# Antibody substitutions at the surface of a bacterial GTP-binding protein

The starting design is an antibody Fv whose heavy and light chains both rest against a largely helical surface of the target, a bacterial GTP-binding protein. Every structure and outcome here is computed, and none comes from measurement.

Target sequence: MLGENHLLTHEFPEYLSAIIELKTSNYKFCELAKRYHQLDHQIRGLEKNEVPTSDEHFIELKAERAVLKDELYRLLVAHSKQAG

Starting design: VH: EVQLVQSGAEVKKPGSSVKVSCKASGYSFRLSVISWVRQAPGQGLEWMGEIVIVINLPYYAQKFQGRVTITADESTSTAYMELSSLRSEDTAVYYCARSPIASLHFAYWGQGTLVTVSS VL: NFMLTQPHSVSESPGKTVTISCTRSSGSIGDDEVQWYQQRPGSAPTTVIYRDDERPSGVPDRFSGSIDSSSNSASLTISGLKTEDEADYYCQSVDLIDNVTVFGGGTKLTVL

In silico complex, binder last:
């Protein structure tokens, strides 16, 4: 299982300092990041078991992951604007 | 089809509490933010707070901190707003509104619940 | 947190164009997305513009949104005014750092 911090820095390589800071200072960001990591783990498990991409449950999990990624990105961008 | 159906109108005495329900249908409740917005007679919209369903995390406007509690029940796809220590100036229509978690606009609104606070 | 200020009322004749302003008190208007809602008497609000300038399905293209950094404001423009456009209009934005939603005070549009 990939570590939560490794997943986020892979997804958002230009936001390393923001990730570190928000994980300690913003409870919403921290909880969403935990859910994102759990969800990514579930999806990777389905991929390893070769679950069809047409499977409704698999599609729903990927949709949730995309939504969570978008919200995490928005928080990172808002943090960077404040720092600038 | 996405719908938000709220509980019926209430008449309350000062000092009491009210709990308004908001039942969601037709969309993933878990991926929603449910907000509560009130409107006093002849006045504008006032945001009270919200709940991020997937992480069960409420946020409250500072004006209502300590008096408002926002909760959700995923098993019934229902959000609740409870306002305590009611005063006459709390007389308003209370709306719930739903946004996708990665969105900042209130895409769907309930029909509103009139709460009247009078002695 | 910031405030959003709207004119209390505007009026214009059918067929004409009206612009409703929404001025942000602190920070840049461009920092946070602006939404616009229409509320007819006795009804819940409905979205007419989101993400500064996007229209939901079913909203006529005569509704448009814009941002003006120099005046630190957003605008809702309604062209080809119809009597059915008579309503209250609210701008809204979110302070993502504090997780606070901000509404403008509302603008009553009268179509005469």
């Amino acid at each position: 299982m990939l570590g939560e911090n490794h997943l986020l820095t892979h997804e958002f390589p230009e936001y390393l300092s923001a990730i570190i800071e928000l994980k300690t200072s913003n409870y919403k960001f921290c909880e969403l990041a935990k859910r994102y990591h759990q969800l990514d783990h579930q999806i990777r498990g389905l991929e390893k078991n070769e679950v069809p991409t047409s499977d409704e449950h698999f599609i729903e999990l990927k949709a949730e992951r995309a939504v969570l990624k978008d919200e995490l990105y928005r928080l990172l961008v808002a943090h960077s604007k404040q720092a600038g | 089809e996405v719908q938000l159906v709220q509980s019926g109108a209430e008449v309350k005495k000062p000092g009491s509490s009210v709990k308004v329900s908001c039942k969601a249908s037709g969309y993933s409740f878990r991926l929603s933010v449910i907000s509560w917005v009130r409107q006093a007679p002849g006045q504008g919209l006032e945001w009270m707070g919200e709940i991020v369903i997937v992480i069960n995390l409420p946020y409250y406007a500072q004006k209502f901190q300590g008096r408002v509690t926002i909760t959700a029940d995923e098993s019934t796809s229902t959000a609740y707003m409870e306002l305590s220590s009611l005063r006459s100036e709390d007389t308003a229509v209370y709306y719930c509104a739903r946004s996708p978690i990665a969105s900042l606009h209130f895409a769907y609104w309930g029909q509103g619940t009139l709460v009247t606070v009078s002695s | 947190n910031f405030m959003l200020t709207q004119p209390h009322s505007v009026s214009e004749s059918p067929g004409k164009t009206v612009t409703i302003s929404c001025t942000r008190s602190s920070g840049s208007i461009g920092d946070d997305e602006v939404q616009w809602y229409q509320q007819r008497p006795g009804s819940a609000p409905t979205t007419v513009i989101y993400r500064d300038d996007e229209r939901p399905s079913g909203v006529p293209d005569r509704f448009s949104g814009s941002i003006d950094s120099s005046s630190n404001s957003a605008s809702l423009t309604i062209s080809g005014l119809k009597t059915e456009d008579e309503a209250d209009y609210y701008c809204q934005s979110v302070d993502l750092i504090d997780n606070v939603t901000v509404f403008g005070g509302g603008t009553k549009l009268t179509v005469l």

Binder residues carry the prefix H: (heavy) or L: (light), and target residues have none. Numbering is sequential along each chain and follows no antibody scheme.

In CDR-H1, H:Leu31 lies against Glu64, and H:Arg30 sits near the similarly charged Arg35. CDR-H2 sets H:Ile55 against Glu31 and Leu32, H:Leu57 against Tyr27 and Lys28, and H:Tyr59 against Lys28. In CDR-H3, H:Ile101 meets Val67 and H:Leu104 meets Arg74. On the light chain, L:Leu96 touches Arg74 and Ala78, and L:Ile97 touches Ala78 and Gln82. L:Asp31 has a backbone hydrogen bond with Lys81, and L:Asn99 hydrogen-bonds to Lys28.

1. Q: What does reversing a CDR-H1 charge with H:R30E do? A: The variant is expected to be a weaker binder than the parent sequence, meaning the best design so far, which is kept. Glutamate might seem a better neighbour for Arg35 than arginine is, but the variant has no reliable modelled position on the target, so contacts cannot explain the result.

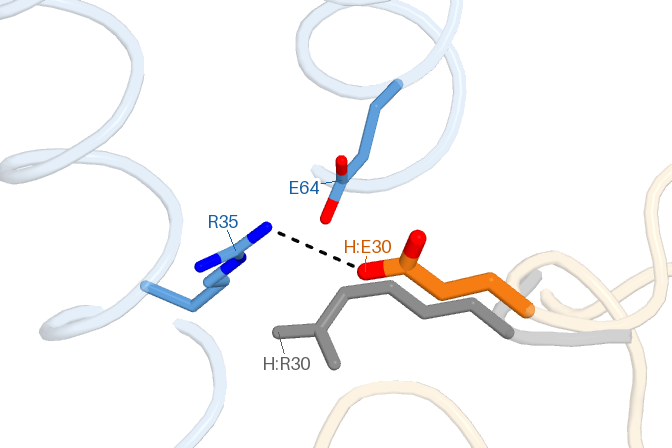
H:R30E is shown with the old side chain in gray, the new one in orange, and target residues Arg35 and Glu64 in blue. Only one of the repeated predictions is pictured each time, with dashes for its possible hydrogen bonds; only those that persist from model to model count as bonds in the text.

2. Q: How does H:V54W in CDR-H2 fare? A: A much weaker binder is expected, and valine stays. H:Val54 only grazes Leu32, Arg35, Glu64 and Leu68. With tryptophan the binder cannot be placed with confidence, perhaps because the large ring does not fit among them.

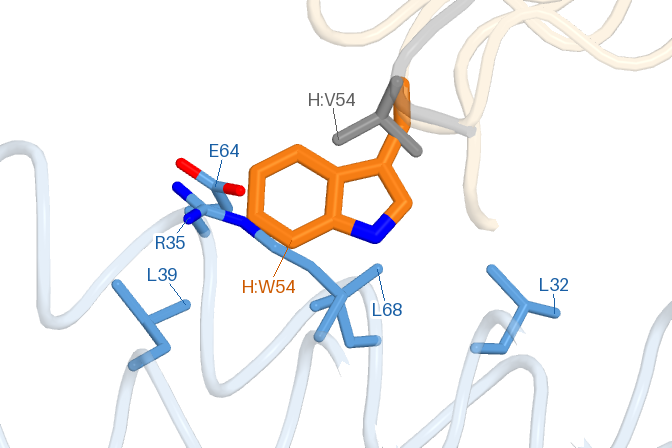
H:V54W is laid onto the parent's pose beside Leu32, Arg35, Leu39, Glu64 and Leu68.

3. Q: What follows from lengthening a CDR-L1 acid with L:D31E? A: Predicted binding is about the same, and the parent sequence stands. Aspartate rests against Lys81 and has a backbone hydrogen bond with it, whereas glutamate holds no lasting contact. This suggests that the interaction contributes little.

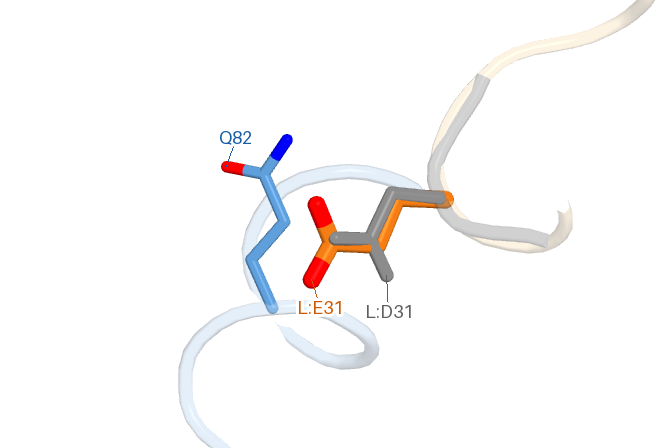
L:D31E is shown near Gln82, with the old binder laid onto the new pose.

4. Q: What happens when H:V54D puts an acid in CDR-H2? A: This is expected to be a much weaker binder and is set aside. Aspartate is close to valine in size, yet the binding arrangement becomes uncertain. A charge beside Leu32, Leu68 and Glu64 may cost more than nearby Arg35 can repay.

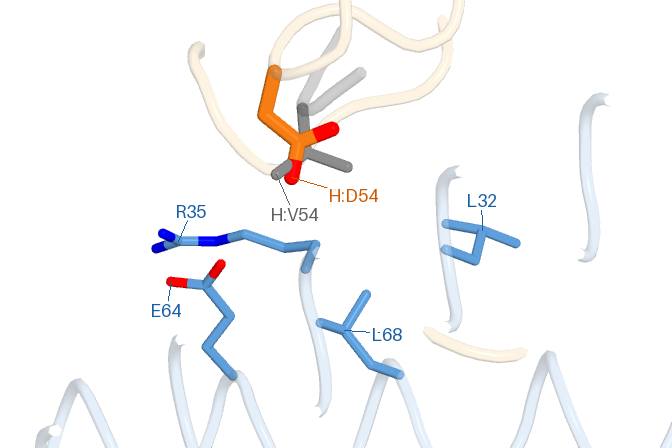
H:V54D is laid onto the parent's pose beside Leu32, Arg35, Glu64 and Leu68.

5. Q: What does L:I97L do in CDR-L3? A: The variant is expected to be a much stronger binder and becomes the parent sequence. Leucine keeps isoleucine's contacts with Ala78 and Gln82, adds packing against His79 and gains a backbone hydrogen bond with Asn26, in a target loop. Moving the side-chain branch outward probably lets the residue settle more snugly.

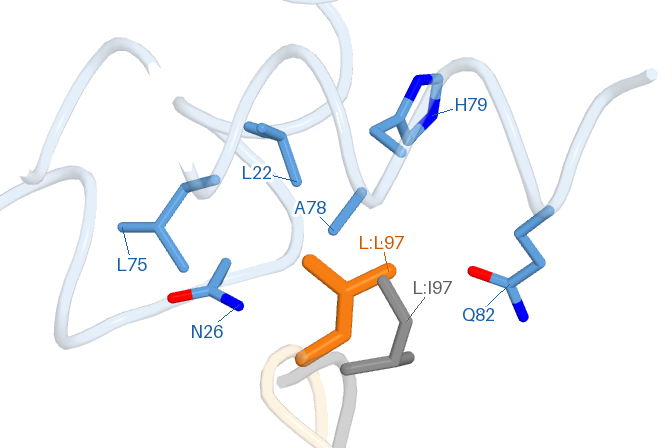
L:I97L is shown with Leu22, Asn26, Leu75, Ala78, His79 and Gln82.

6. Q: How does H:I55Y in CDR-H2 compare? A: It is expected to give a far weaker binder, so isoleucine remains. H:Ile55 lies against Glu31 and Leu32, while the tyrosine variant finds no dependable placement. The ring may be too bulky against this helix.

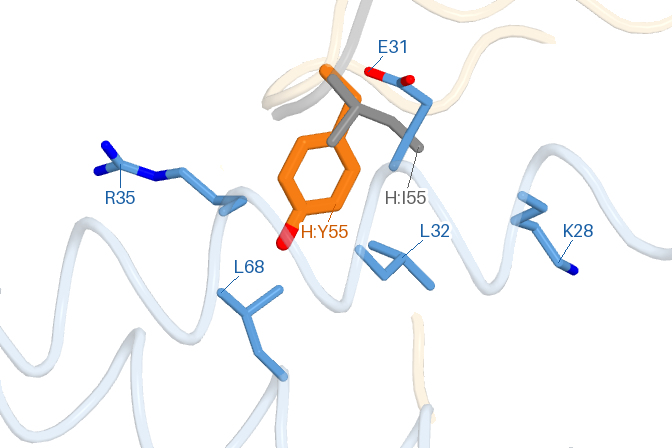
H:I55Y is laid onto the parent's pose beside Lys28, Glu31, Leu32, Arg35 and Leu68.

7. Q: What is the effect of H:V54E? A: A much weaker binder is expected, and the parent sequence is unchanged. Valine now presses against Arg35. Glutamate could in principle pair with that residue, but no trustworthy pose emerges. Together with tryptophan and aspartate, this suggests a need for a small, uncharged side chain.

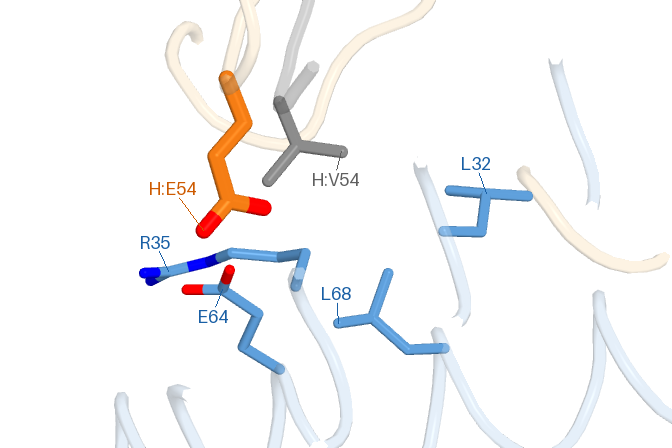
H:V54E is laid onto the parent's pose beside Leu32, Arg35, Glu64 and Leu68.

8. Q: What comes of H:I101L in CDR-H3? A: The result is expected to be a stronger binder, and the substitution joins L:I97L in the parent sequence. Both side chains lie against Val67 and Glu71, so the contacts do not explain the gain. Leucine may simply fit the same surface better.

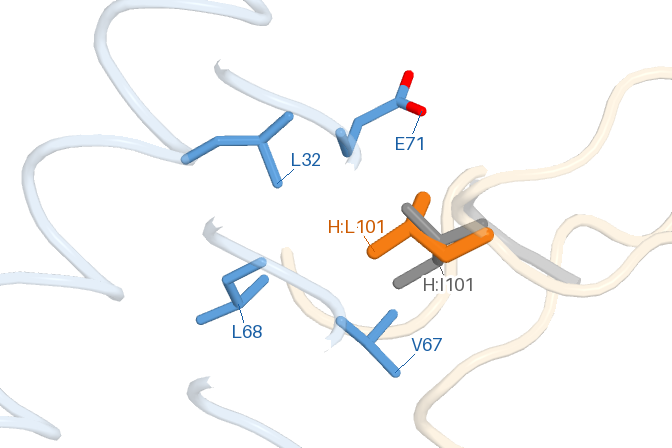
H:I101L is shown with Leu32, Val67, Leu68 and Glu71.

9. Q: How does H:S32N in CDR-H1 fare? A: The variant is expected to bind about as well as the parent sequence and is not adopted. Neither serine nor asparagine touches the target consistently, which probably explains the indifference.

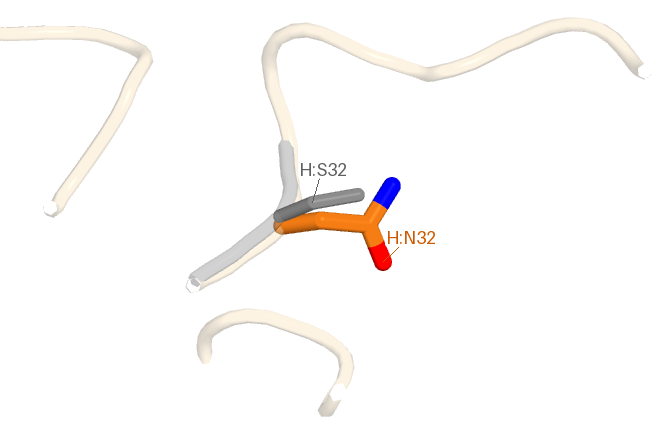
H:S32N is shown with no target residue close enough to draw.

10. Q: What does a polar side chain do at the neighbouring position, as in H:L31N? A: It is expected to make a weaker binder, so leucine stays. Leucine covers Glu64 and Val67, but asparagine reaches only Glu64. Losing nonpolar contact with Val67 seems to outweigh the packing that H:Val54 gains against Arg35.

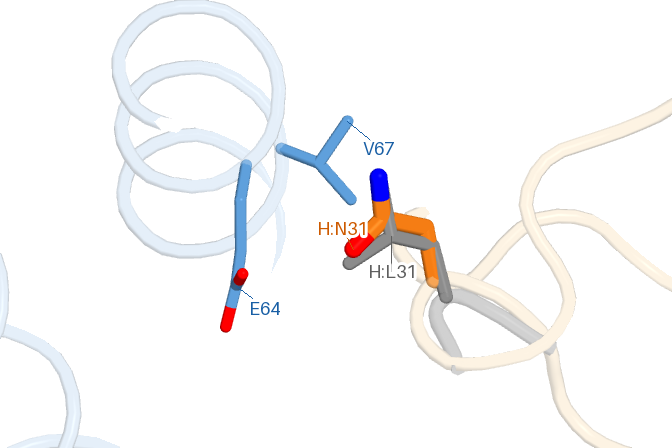
H:L31N is shown with Glu64 and Val67.

11. Q: What happens when H:L101Y adds a ring to CDR-H3? A: The variant is expected to be a much weaker binder and is dropped. Tyrosine keeps the contact with Val67 but loses Glu71, and L:Arg51 now sits near the likewise positive Arg74. The ring may shift the binder in a way that leucine and isoleucine do not.

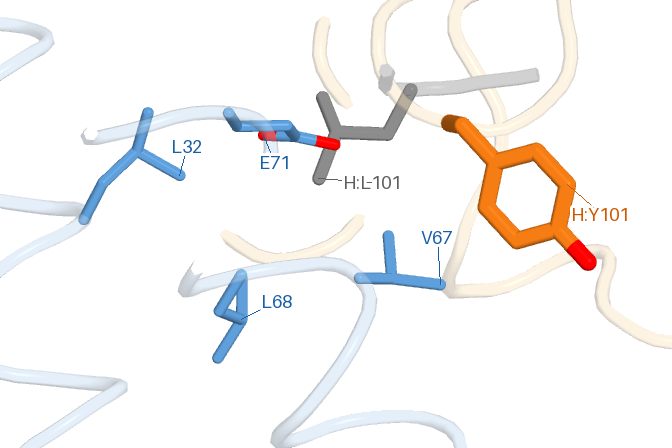
H:L101Y is shown with Leu32, Val67, Leu68 and Glu71.

12. Q: What is the effect of L:G30D in CDR-L1? A: Expected binding hardly changes, and glycine is retained. Glycine only brushes Lys81, while aspartate forms a backbone hydrogen bond with it. As with L:D31E, contact with Lys81 appears to matter little.

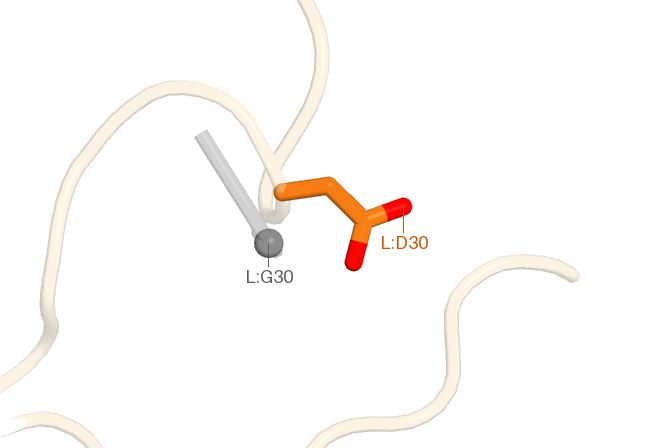
L:G30D is shown with no target residue close enough to draw.

13. Q: How does a positive charge in CDR-H3, H:L104K, compare? A: A weaker binder is expected, leaving the parent sequence in place. Lysine trades leucine's packing against Arg74 for a salt bridge with Glu71, and also comes close to Lys28. The repulsion and lost packing may outweigh the new ion pair.

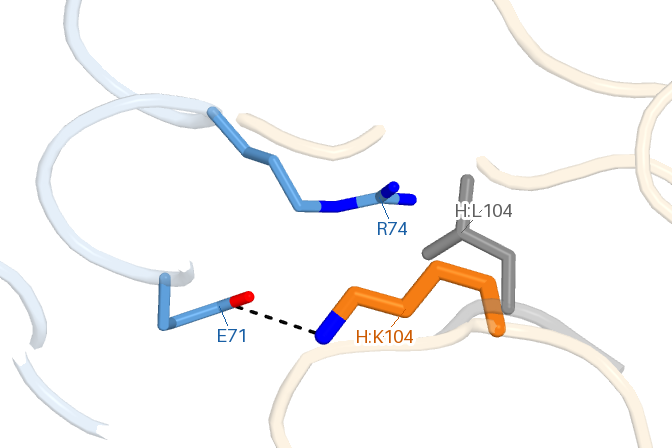
H:L104K is shown with Glu71 and Arg74.

14. Q: What does H:I55Y do now that the parent sequence carries H:I101L? A: Again the variant is expected to be a much weaker binder and is discarded. Isoleucine's fit against Glu31 and Leu32 gives way to an uncertain pose, so the CDR-H3 change apparently makes no room for the ring.

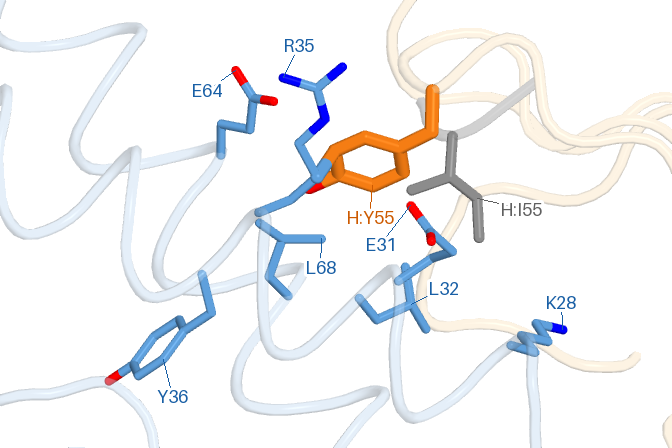
H:I55Y is shown with Lys28, Glu31, Leu32, Arg35, Tyr36, Glu64 and Leu68.

15. Q: What follows from L:N99Y in CDR-L3? A: This is expected to be a far weaker binder, so asparagine is kept. Both residues lie against Lys28 and hydrogen-bond to it, but in the variant L:Leu96 loses contact with Leu75. The larger side chain may disturb the rest of the loop.

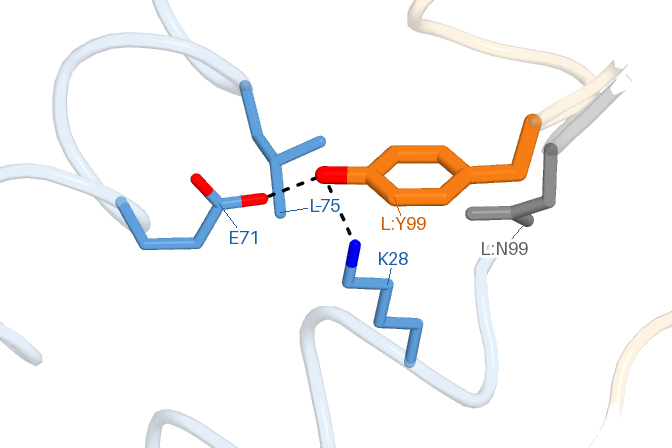
L:N99Y is shown with Lys28, Glu71 and Leu75.

16. Q: What comes of H:L104S in CDR-H3? A: The variant is expected to be a stronger binder and becomes the parent sequence. Where leucine leans against Arg74, serine hydrogen-bonds to it. A small, neutral, polar group plausibly suits these charged surroundings better than leucine or lysine.

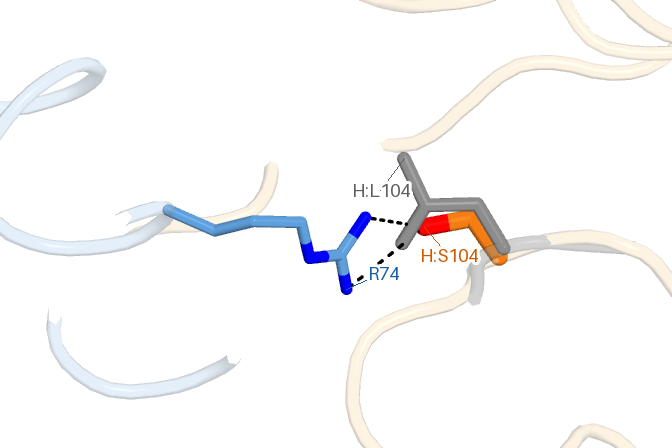
H:L104S is shown with Arg74.

The best design overall carries L:I97L, H:I101L and H:L104S. It has a confidently modelled interface and is expected to be a much stronger binder than the starting design.

Final design: VH: EVQLVQSGAEVKKPGSSVKVSCKASGYSFRLSVISWVRQAPGQGLEWMGEIVIVINLPYYAQKFQGRVTITADESTSTAYMELSSLRSEDTAVYYCARSPLASSHFAYWGQGTLVTVSS VL: NFMLTQPHSVSESPGKTVTISCTRSSGSIGDDEVQWYQQRPGSAPTTVIYRDDERPSGVPDRFSGSIDSSSNSASLTISGLKTEDEADYYCQSVDLLDNVTVFGGGTKLTVL

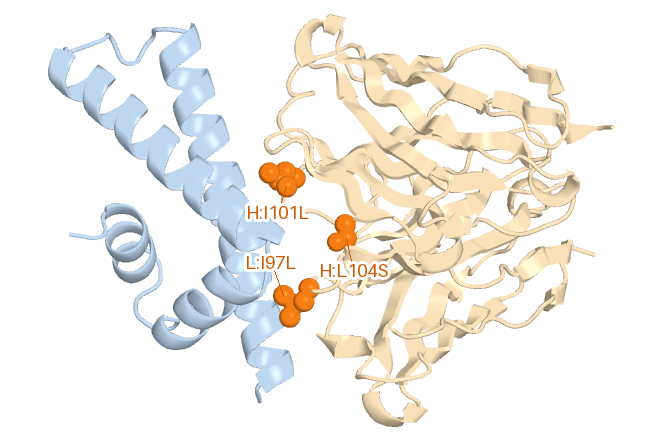
The whole final complex is shown with the target in pale blue, the binder in pale orange and the side chains that differ from the start as orange spheres.

Against this target, the predictions favor aliphatic side chains of closely matched shape. L:Leu97 lies along Leu75, Ala78, His79 and Gln82, with L:Leu96 beside it on Arg74 and Leu75. H:Leu101 covers Val67 and Glu71, while H:Leu31 near Glu64, H:Val54 near Arg35 and H:Ile55 on Leu32 are preferred to every replacement tried.

For polar contacts, the predictions favor compact, neutral partners: H:Ser104 for Arg74 and L:Asn99 for Lys28. They also favor keeping H:Arg30, which forms a salt bridge with Glu64 in the final model. H:Leu57 and H:Tyr59 rest against Lys28, and H:Ala102 has backbone hydrogen bonds with Glu71 and Arg74, though no variant tests these positions.

The predictions argue against aromatic replacements for H:Val54, H:Ile55, H:Leu101 and L:Asn99, acids in place of H:Arg30 or H:Val54, asparagine in place of H:Leu31, and lysine in place of H:Ser104. The substitutions tried at H:Ser32, L:Gly30 and L:Asp31 make little predicted difference, and an opposite charge nearby on the target is not by itself a reason to add a charged residue.